A tryptophan flanked by two aspartates stands out in an acidic loop near the end of our target, a GIY-YIG domain-containing protein from Nonlabens (possibly one domain of it). The binder is a nanobody, and residues are numbered sequentially along each chain.

Target sequence: MKTYYVYIMSSKNNRILYVGATGDIVRRTFEHTSKKYKTSFSAKYNVDWLVYYEEIIGTWKDTFTREKQIKKWNRAWKMRLIQEKNEDWLDLSSDWDFSNYKD

Starting nanobody: QLQLVESGGGLVQAGGSLRLSCTASGRIGLAGWFRQGPGKEREFVALIGWRRDRTYYADSVKGRFTISRDNAKNTLYLQMNSLKSEDTAVYYCAAKELSRGPEVLPYYWGKGTRVTVSS

Co-folded model of the target and the binder:
């Protein structure tokens, strides 16, 4: 059974939010923060703080449906979702070891 | 089980400075400092992520306290400047083990080191 994730990245000042979906949350989070592999959006807006994620046990279609739902929400609704589990807007990947992804 | 040992506490005059250290028995991920003053609940002071530019501070200490870490030594530090009497507390080091991903890991806690700020 494959685990998928829907997640929200944030700029450090919490002004810019990016909603995404992935089958590999560790690799995807690294890509948002890496100078070599940074996405175009991450490079432009520095959305490199993982402030929310939820596990989707099911299909990619289920995951994509949830991502599209959250993307449609206004900022206030996205903030409410984040703050229910992460009131202090911590980078939830702060204890993840990315050392093996340097290259 | 991760073990944490604090040091550097003591008596200091208001306006003074003190540096706390916390050495861990293994590699640490999200880590930081909490404190408990007399008759109060334990409160957040500062946190630092594995990536050292991921720092978080309580409003009451911003601009006065600086958290840092030396990952090669499994050690974190709290530099406390411009100390006030209300900073008097037992300071606890807390840390999670370094993680490979989205697993939920518990915090481990040190025994605490006492800081007393005299007027």
């Amino acid at each position: 059974m494959k685990t998928y994730y829907v997640y929200i990245m944030s700029s450090k000042n919490n002004r810019i939010l990016y909603v995404g979906a992935t089958g590999d949350i560790v690799r995807r989070t690294f890509e948002h923060t890496s100078k070599k592999y940074k996405t175009s959006f991450s490079a432009k807006y520095n959305v490199d703080w993982l402030v929310y994620y939820e596990e989707i046990i099911g299909t990619w279609k289920d995951t994509f449906t949830r991502e599209k739902q959250i993307k449609k929400w206004n900022r206030a609704w996205k903030m409410r979702l984040i703050q229910e589990k992460n009131e202090d807007w911590l980078d939830l990947s702060s204890d993840w070891d990315f050392s093996n992804y340097k290259d | 089980q991760l073990q944490l040992v604090e040091s550097g506490g003591g008596l200091v005059q208001a306006g003074g400075s003190l540096r706390l250290s916390c050495t861990a028995s293994g590699r640490i991920g999200l880590a930081g400092w909490f404190r408990q003053g007399p008759g109060k609940e334990r409160e957040f002071v500062a946190l630092i992520g594995w990536r050292r530019d991921r720092t978080y501070y309580a409003d009451s200490v911003k601009g006065r306290f600086t958290i840092s870490r030396d990952n090669a030594k499994n050690t974190l530090y709290l530099q406390m400047n411009s100390l006030k009497s209300e900073d008097t507390a037992v300071y606890y080091c807390a840390a999670k083990e370094l993680s490979r991903g989205p697993e939920v890991l518990p915090y481990y806690w040190g025994k605490g080191t006492r800081v007393t700020v005299s007027s």

Every structure here is predicted, and every effect on binding is computed from those structures rather than measured. Each variant makes one change to the template, the best design so far.

## Ser99 to asparagine

S99N, in the nanobody's CDR3 loop, is predicted to bind worse. Ser99 makes backbone-to-backbone hydrogen bonds with target Asp95 and Asp97 and rests against Asp95 and Trp96. With asparagine, no reliable binding arrangement emerges, perhaps because a larger side chain keeps the backbones apart.

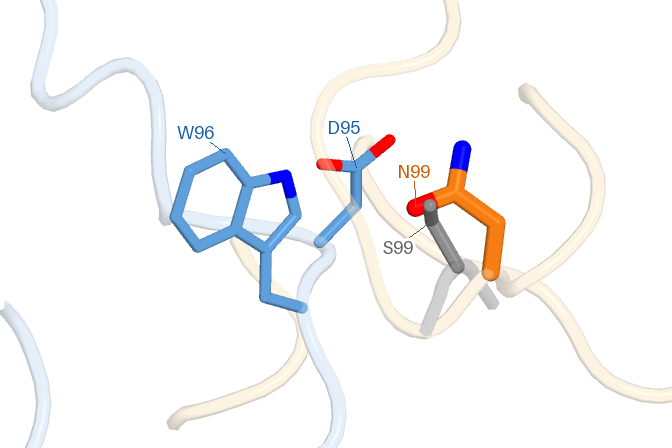
S99N, with the old side chain in gray, the new one in orange, and target Asp95 and Trp96 in blue. Here and below, any dashes link polar atoms that lie close in one sampled model; some don't hold up in repeat predictions, and the text doesn't count them.

## Pro102 to glycine

With P102G, also in CDR3, predicted affinity falls. The proline ring nestles among target Tyr5, Ile25, Tyr53 and Trp96, a largely hydrophobic patch. Glycine removes that ring and loosens the backbone, and either effect could explain why the complex becomes uncertain.

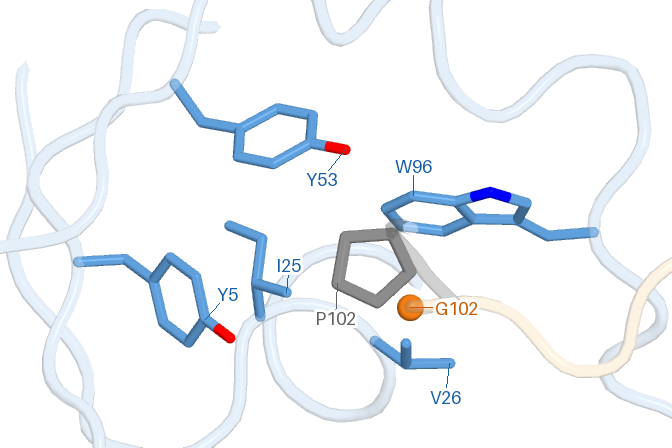
P102G beside target Tyr5, Ile25, Val26, Tyr53 and Trp96.

## Gly29 to lysine

G29K changes CDR1, and the modelled interaction gets weaker. Gly29 just grazes target Ser94 and Asp95, while the lysine variant cannot be placed with confidence. A positive charge might seem suited to this acidic loop, but there may be no room for it.

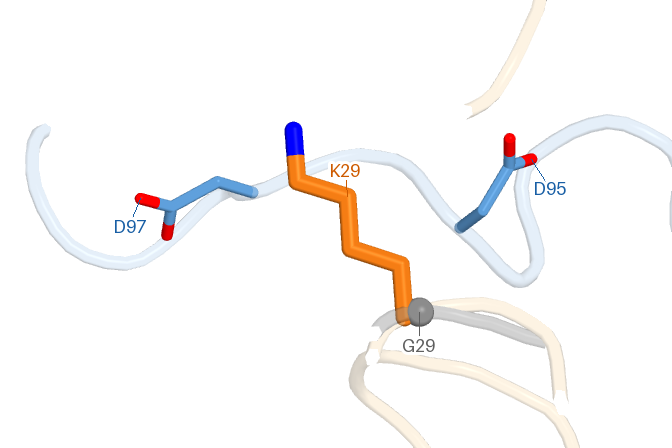
G29K laid onto the template's pose, near target Asp95 and Asp97.

## Gly29 to asparagine

The predicted effect of G29N is negative. Glycine's light contact with target Ser94 and Asp95 gives way to an unsettled complex. Asparagine is neutral and shorter than lysine, so the shared problem is more likely space or backbone shape than charge.

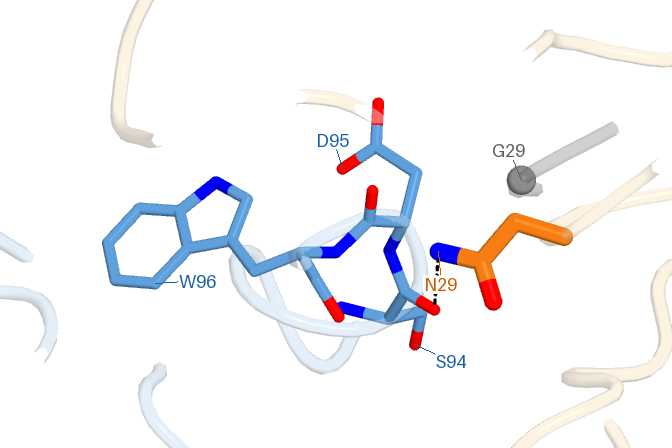
G29N next to target Ser94, Asp95 and Trp96.

## Pro102 to leucine

P102L is predicted to diminish binding. Leucine could in principle cover the target's hydrophobic patch around Ile25 and Trp96, yet no dependable fit appears. Being nonpolar seems insufficient without the compact ring that also restrains the loop.

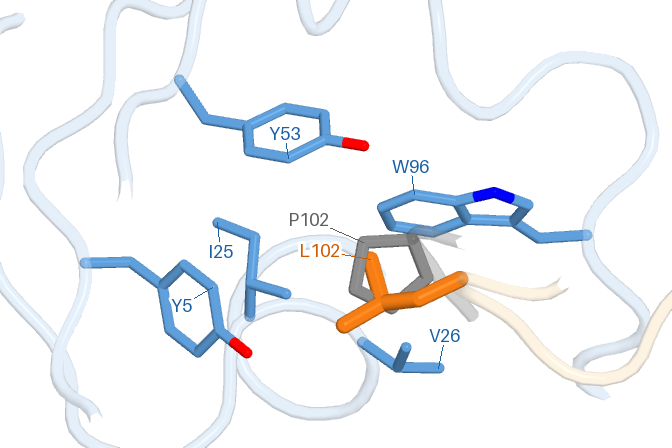
P102L among target Tyr5, Ile25, Val26, Tyr53 and Trp96.

## Leu105 to valine

L105V, further along CDR3, leaves predicted affinity about the same. Leucine has no lasting contact with the target, whereas valine brushes Asp95, and nanobody Lys96 comes to rest against that aspartate too. These additions bring no clear benefit, so the template keeps leucine.

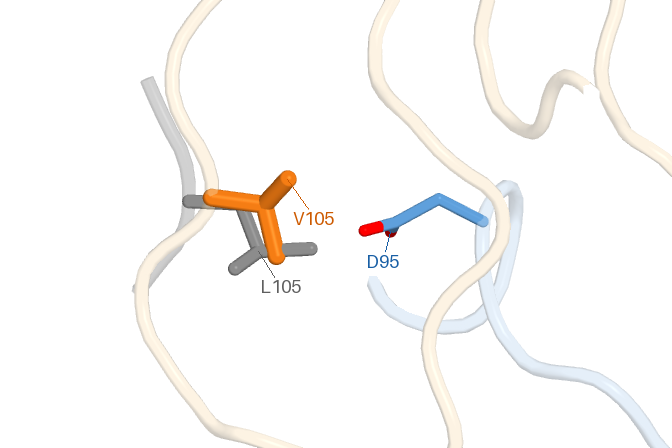
L105V near target Asp95.

## Val104 to isoleucine

V104I is predicted to bind about as well as the template. Neither side chain steadily engages the target from this CDR3 position, so the extra carbon probably has nothing to act on. Valine stays.

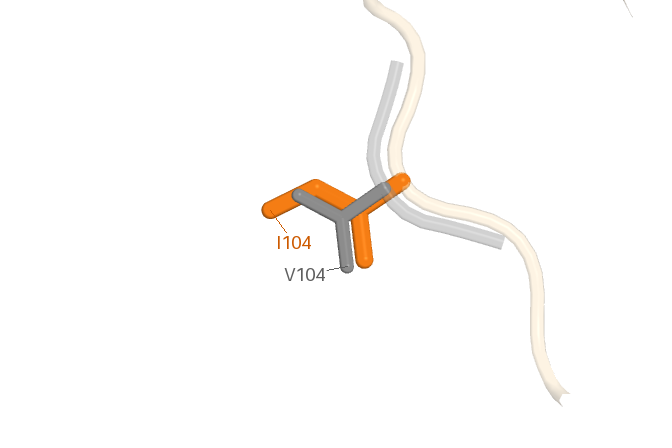
V104I, with no target residue close enough to draw.

## Arg54 to tryptophan

Predicted affinity falls with R54W, in CDR2. Arg54 forms salt bridges with target Asp48 and Asp91, hydrogen-bonds to the Asp48 backbone, and lies against Trp49 and Asp91. Tryptophan offers surface but no charge to pair with those acids, a plausible reason why the docking becomes unreliable.

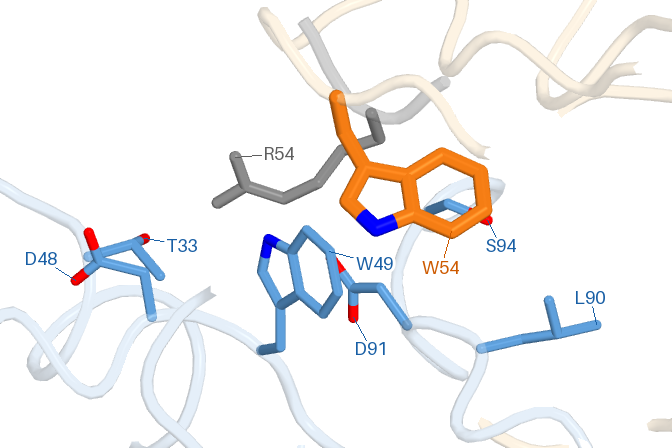
R54W with target Asp48, Trp49, Asp91 and their neighbors.

## Ser99 to glutamine

S99Q makes the modelled interaction weaker. Serine pairs its backbone with target Asp95 and Asp97, but glutamine leaves the binding geometry unresolved. The matching result with asparagine suggests that this close approach needs a small side chain.

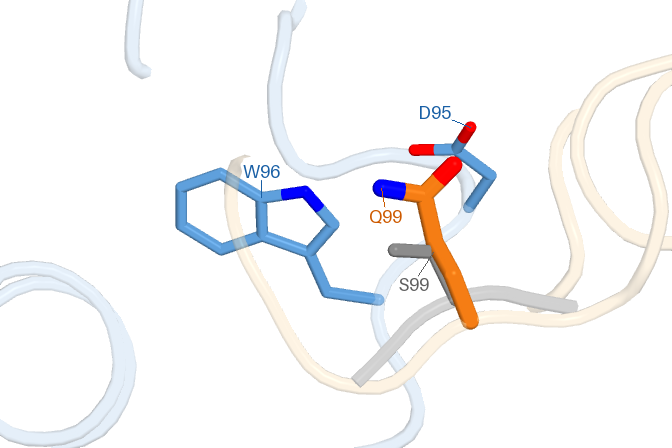
S99Q beside target Asp95 and Trp96.

## Leu47 to isoleucine

L47I, at the edge of CDR2, is predicted to bind worse. Leucine only skims target Leu90, yet its isomer yields no trustworthy complex. So faint a contact hardly explains the result, though branching closer to the backbone could disturb the nanobody locally.

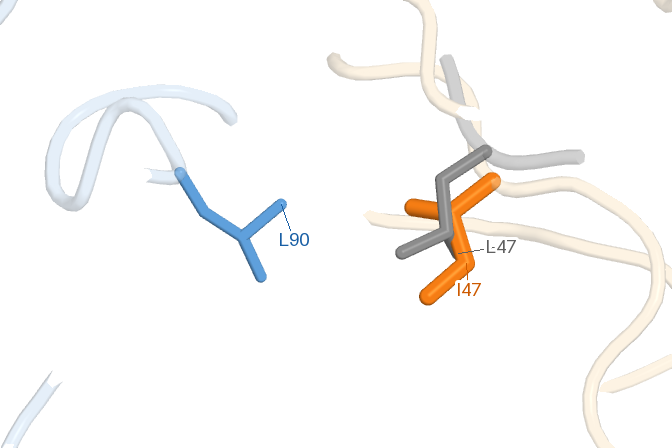
L47I next to target Leu90.

## Gly101 to phenylalanine

For G101F, in CDR3, the predicted effect is negative. The Gly101 backbone hydrogen-bonds to target Trp96, whereas the phenylalanine variant finds no well-defined position. A bulky ring may crowd the site or distort the turn into nanobody Pro102.

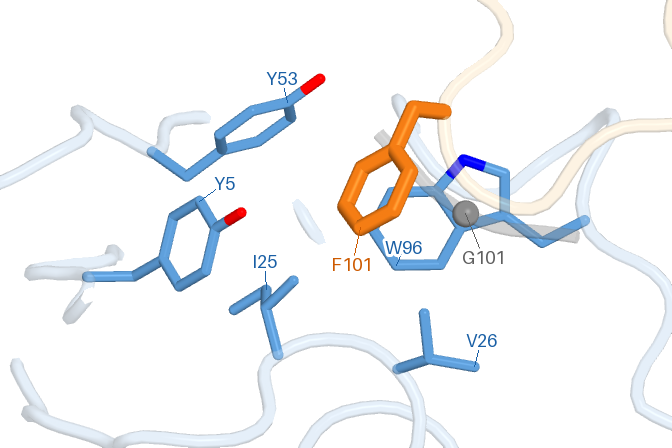
G101F laid onto the template's pose, with target Tyr5, Ile25, Val26, Tyr53 and Trp96.

## Gly49 to alanine

With G49A, in CDR2, the modelled interaction gets much stronger. Glycine scarcely reaches target Ser94, while alanine sits snugly against it. The added methyl group may fill a small gap and steady the backbone.

The wider interface shifts too. Nanobody Phe44 and Leu47 settle against target Asp88 and Leu90, respectively. Nanobody Arg51 trades its salt bridge to Asp91 and hydrogen bond to Ser93 for a salt bridge to target Asp97, and nanobody Trp50 loses its backbone hydrogen bond with Ser94. The gain may owe something to this resettling. G49A becomes part of the template.

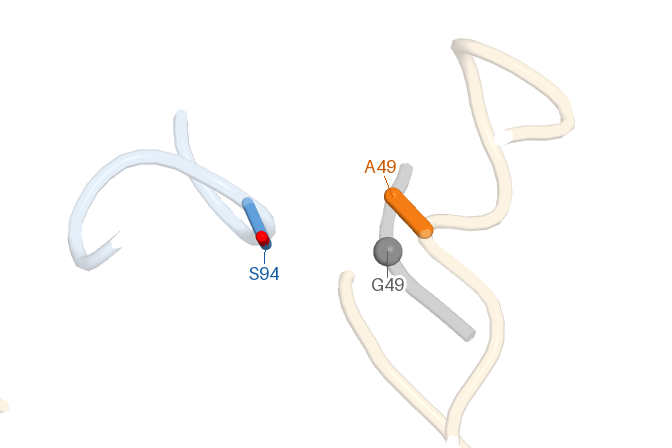
G49A beside target Ser94.

## Gly101 to isoleucine

On the new template, G101I makes predicted affinity fall sharply. Gly101 now has only glancing contact with target Val26 and Trp96, and isoleucine leaves the complex poorly defined. A residue can touch little and still matter, perhaps through the loop shape it allows.

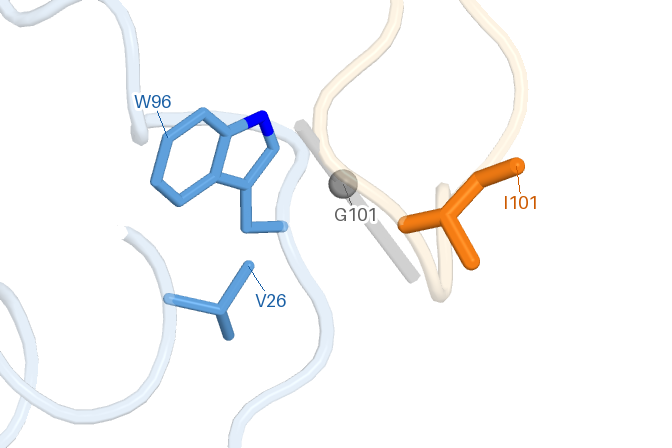
G101I near target Val26 and Trp96.

## Gly29 to asparagine, with Ala49

G29N, this time alongside Ala49, is predicted to bind far worse. Gly29 still grazes target Ser94 and Asp95, and asparagine again produces no convincing arrangement. The change in CDR2 has apparently not eased the constraint in CDR1.

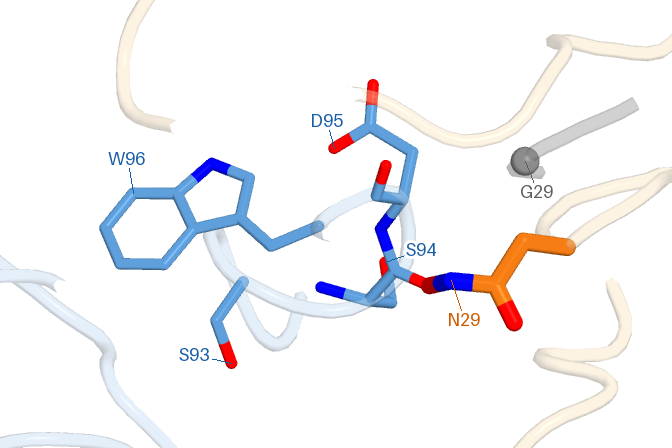
G29N with target Ser93, Ser94, Asp95 and Trp96.

## Pro102 to methionine

P102M has a strongly negative predicted effect. In this template, proline contacts target Tyr5, Ile25, Val26 and Trp96, and its backbone hydrogen-bonds to Tyr53. Methionine keeps Tyr5, Ile25 and Trp96 but loses Val26 and the hydrogen bond.

Elsewhere, nanobody Ser99 gains packing against target Trp96, while nanobody Tyr56 loses its packing against Ser94. Together with the glycine and leucine variants, this suggests that proline both covers the patch and positions the backbone.

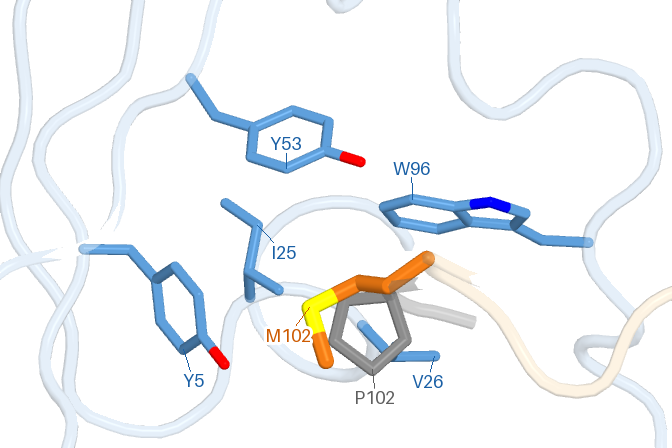
P102M amid target Tyr5, Ile25, Val26, Tyr53 and Trp96.

## Gly101 to lysine

The modelled interaction gets much weaker with G101K. Like glycine, lysine only brushes target Val26 and Trp96, but neighboring Pro102 loses its hydrogen bond to target Tyr53. As with P102M, nanobody Ser99 gains packing against Trp96 and Tyr56 loses it against Ser94. Aromatic, branched and charged replacements all fare poorly here, possibly because each distorts the turn.

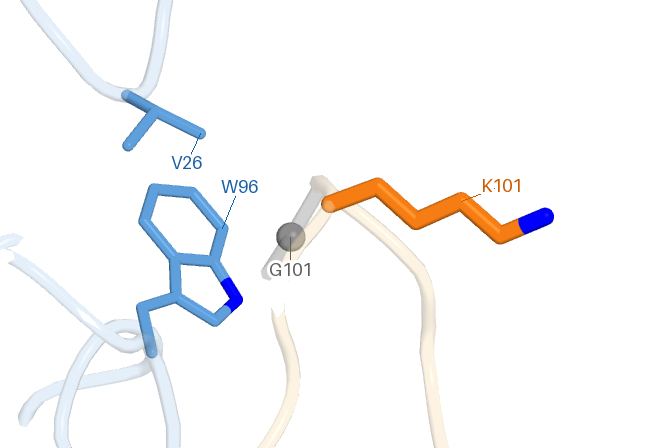
G101K beside target Val26 and Trp96.

## Arg51 to asparagine

R51N, in CDR2, is predicted to boost binding. Arginine's salt bridge to target Asp97 disappears, and asparagine makes no persistent contact of its own. Meanwhile, nanobody Tyr56 regains a hydrogen bond to the target's Asp91 backbone, and nanobody Arg52 stops leaning on Ser94.

The contacts do not fully explain the gain, although releasing one salt bridge may let the loop sit more comfortably. R51N joins G49A in the template.

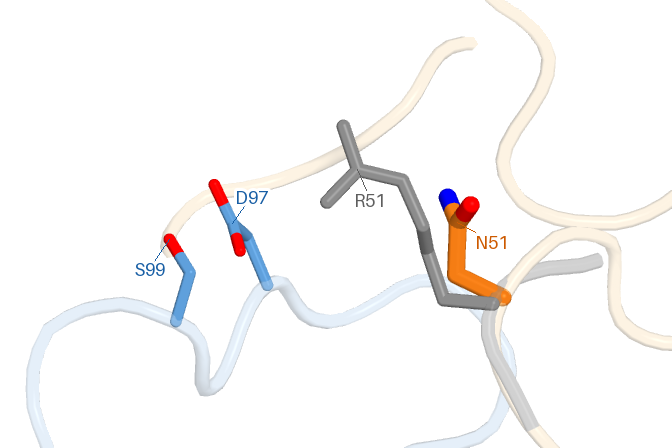
R51N near target Asp97 and Ser99.

## Arg100 to leucine

The predicted effect of R100L, in CDR3, is about neutral. Arginine lightly touches target Val26 and Asn100, and leucine is similarly tentative with Val26 and Asp97. Neither seems to contribute much, so the template retains arginine.

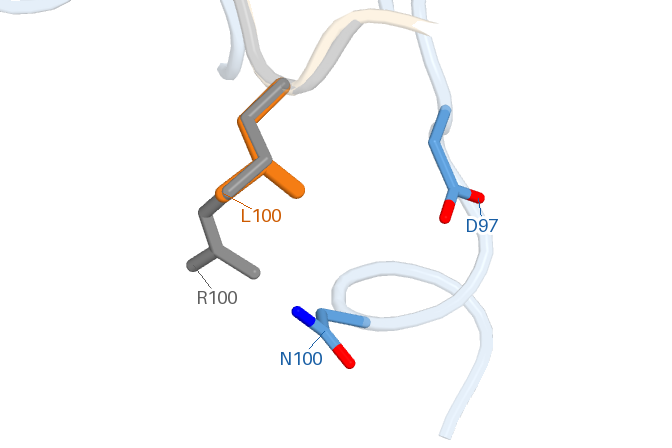
R100L with target Asp97 and Asn100.

## Arg54 to valine

R54V is predicted to diminish binding. Valine still lies against target Trp49 but loses the salt bridges to Asp48 and Asp91 and the hydrogen bond to the Asp48 backbone. Nanobody Arg52 also gives up its Asp91 salt bridge, instead touching target Ser94 and hydrogen-bonding to its backbone, while Ala49 loses its snug fit there. As with tryptophan, nonpolar surface appears to be a poor substitute for charge.

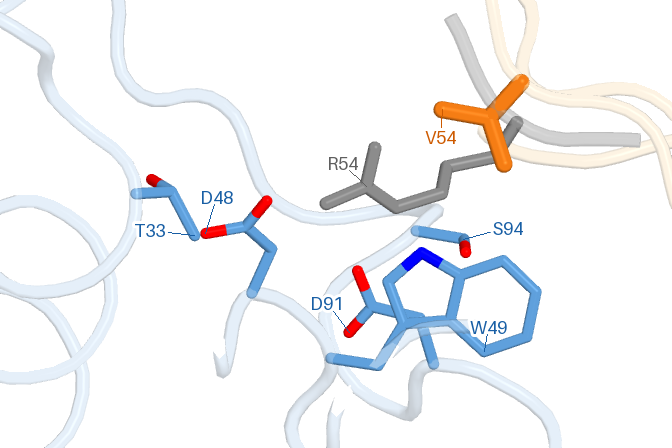
R54V with target Thr33, Asp48, Trp49, Asp91 and Ser94.

## What the target asks of a binder

The best design carries G49A and R51N. It is predicted to bind far better than the starting nanobody, and its interface is modelled with confidence.

Final nanobody: QLQLVESGGGLVQAGGSLRLSCTASGRIGLAGWFRQGPGKEREFVALIAWNRDRTYYADSVKGRFTISRDNAKNTLYLQMNSLKSEDTAVYYCAAKELSRGPEVLPYYWGKGTRVTVSS

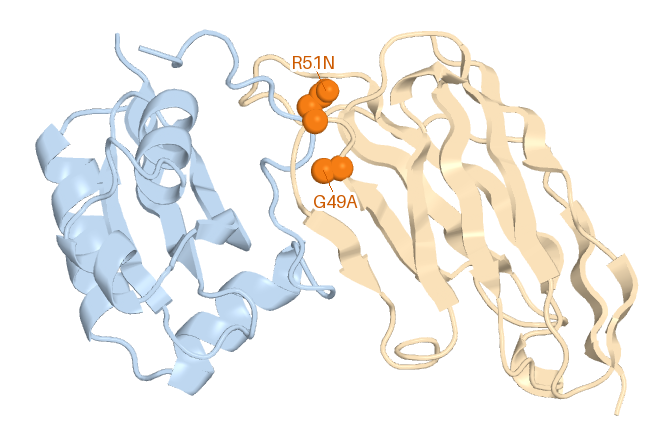
The final complex, with the target in pale blue, the nanobody in pale orange, and the changed side chains, Ala49 and Asn51, as orange spheres.

Around CDR2, the predictions favor well-placed positive charge and a close fit. Nanobody Arg54 bridges target Asp48 and Asp91, Arg52 also pairs with Asp91, and the small Ala49 fits against Ser94. Nanobody Tyr56 covers target Trp49 and Leu90 while hydrogen-bonding to Asp91 and Ser94, and nanobody Phe44 and Leu47 extend the contact to Asp88 and Leu90. Charge is not always useful, since asparagine is preferred to arginine at position 51.

In CDR3, they favor a small serine at 99, whose backbone pairs with target Asp95 and Asp97, then glycine at 101 and proline at 102, which sets its ring against the target's hydrophobic patch around Trp96. The changes tried at nanobody positions 100, 104 and 105 make little difference. The predictions argue against enlarging Gly29, Ser99 or Gly101, replacing Pro102, swapping Leu47 for isoleucine, or removing the charge of Arg54.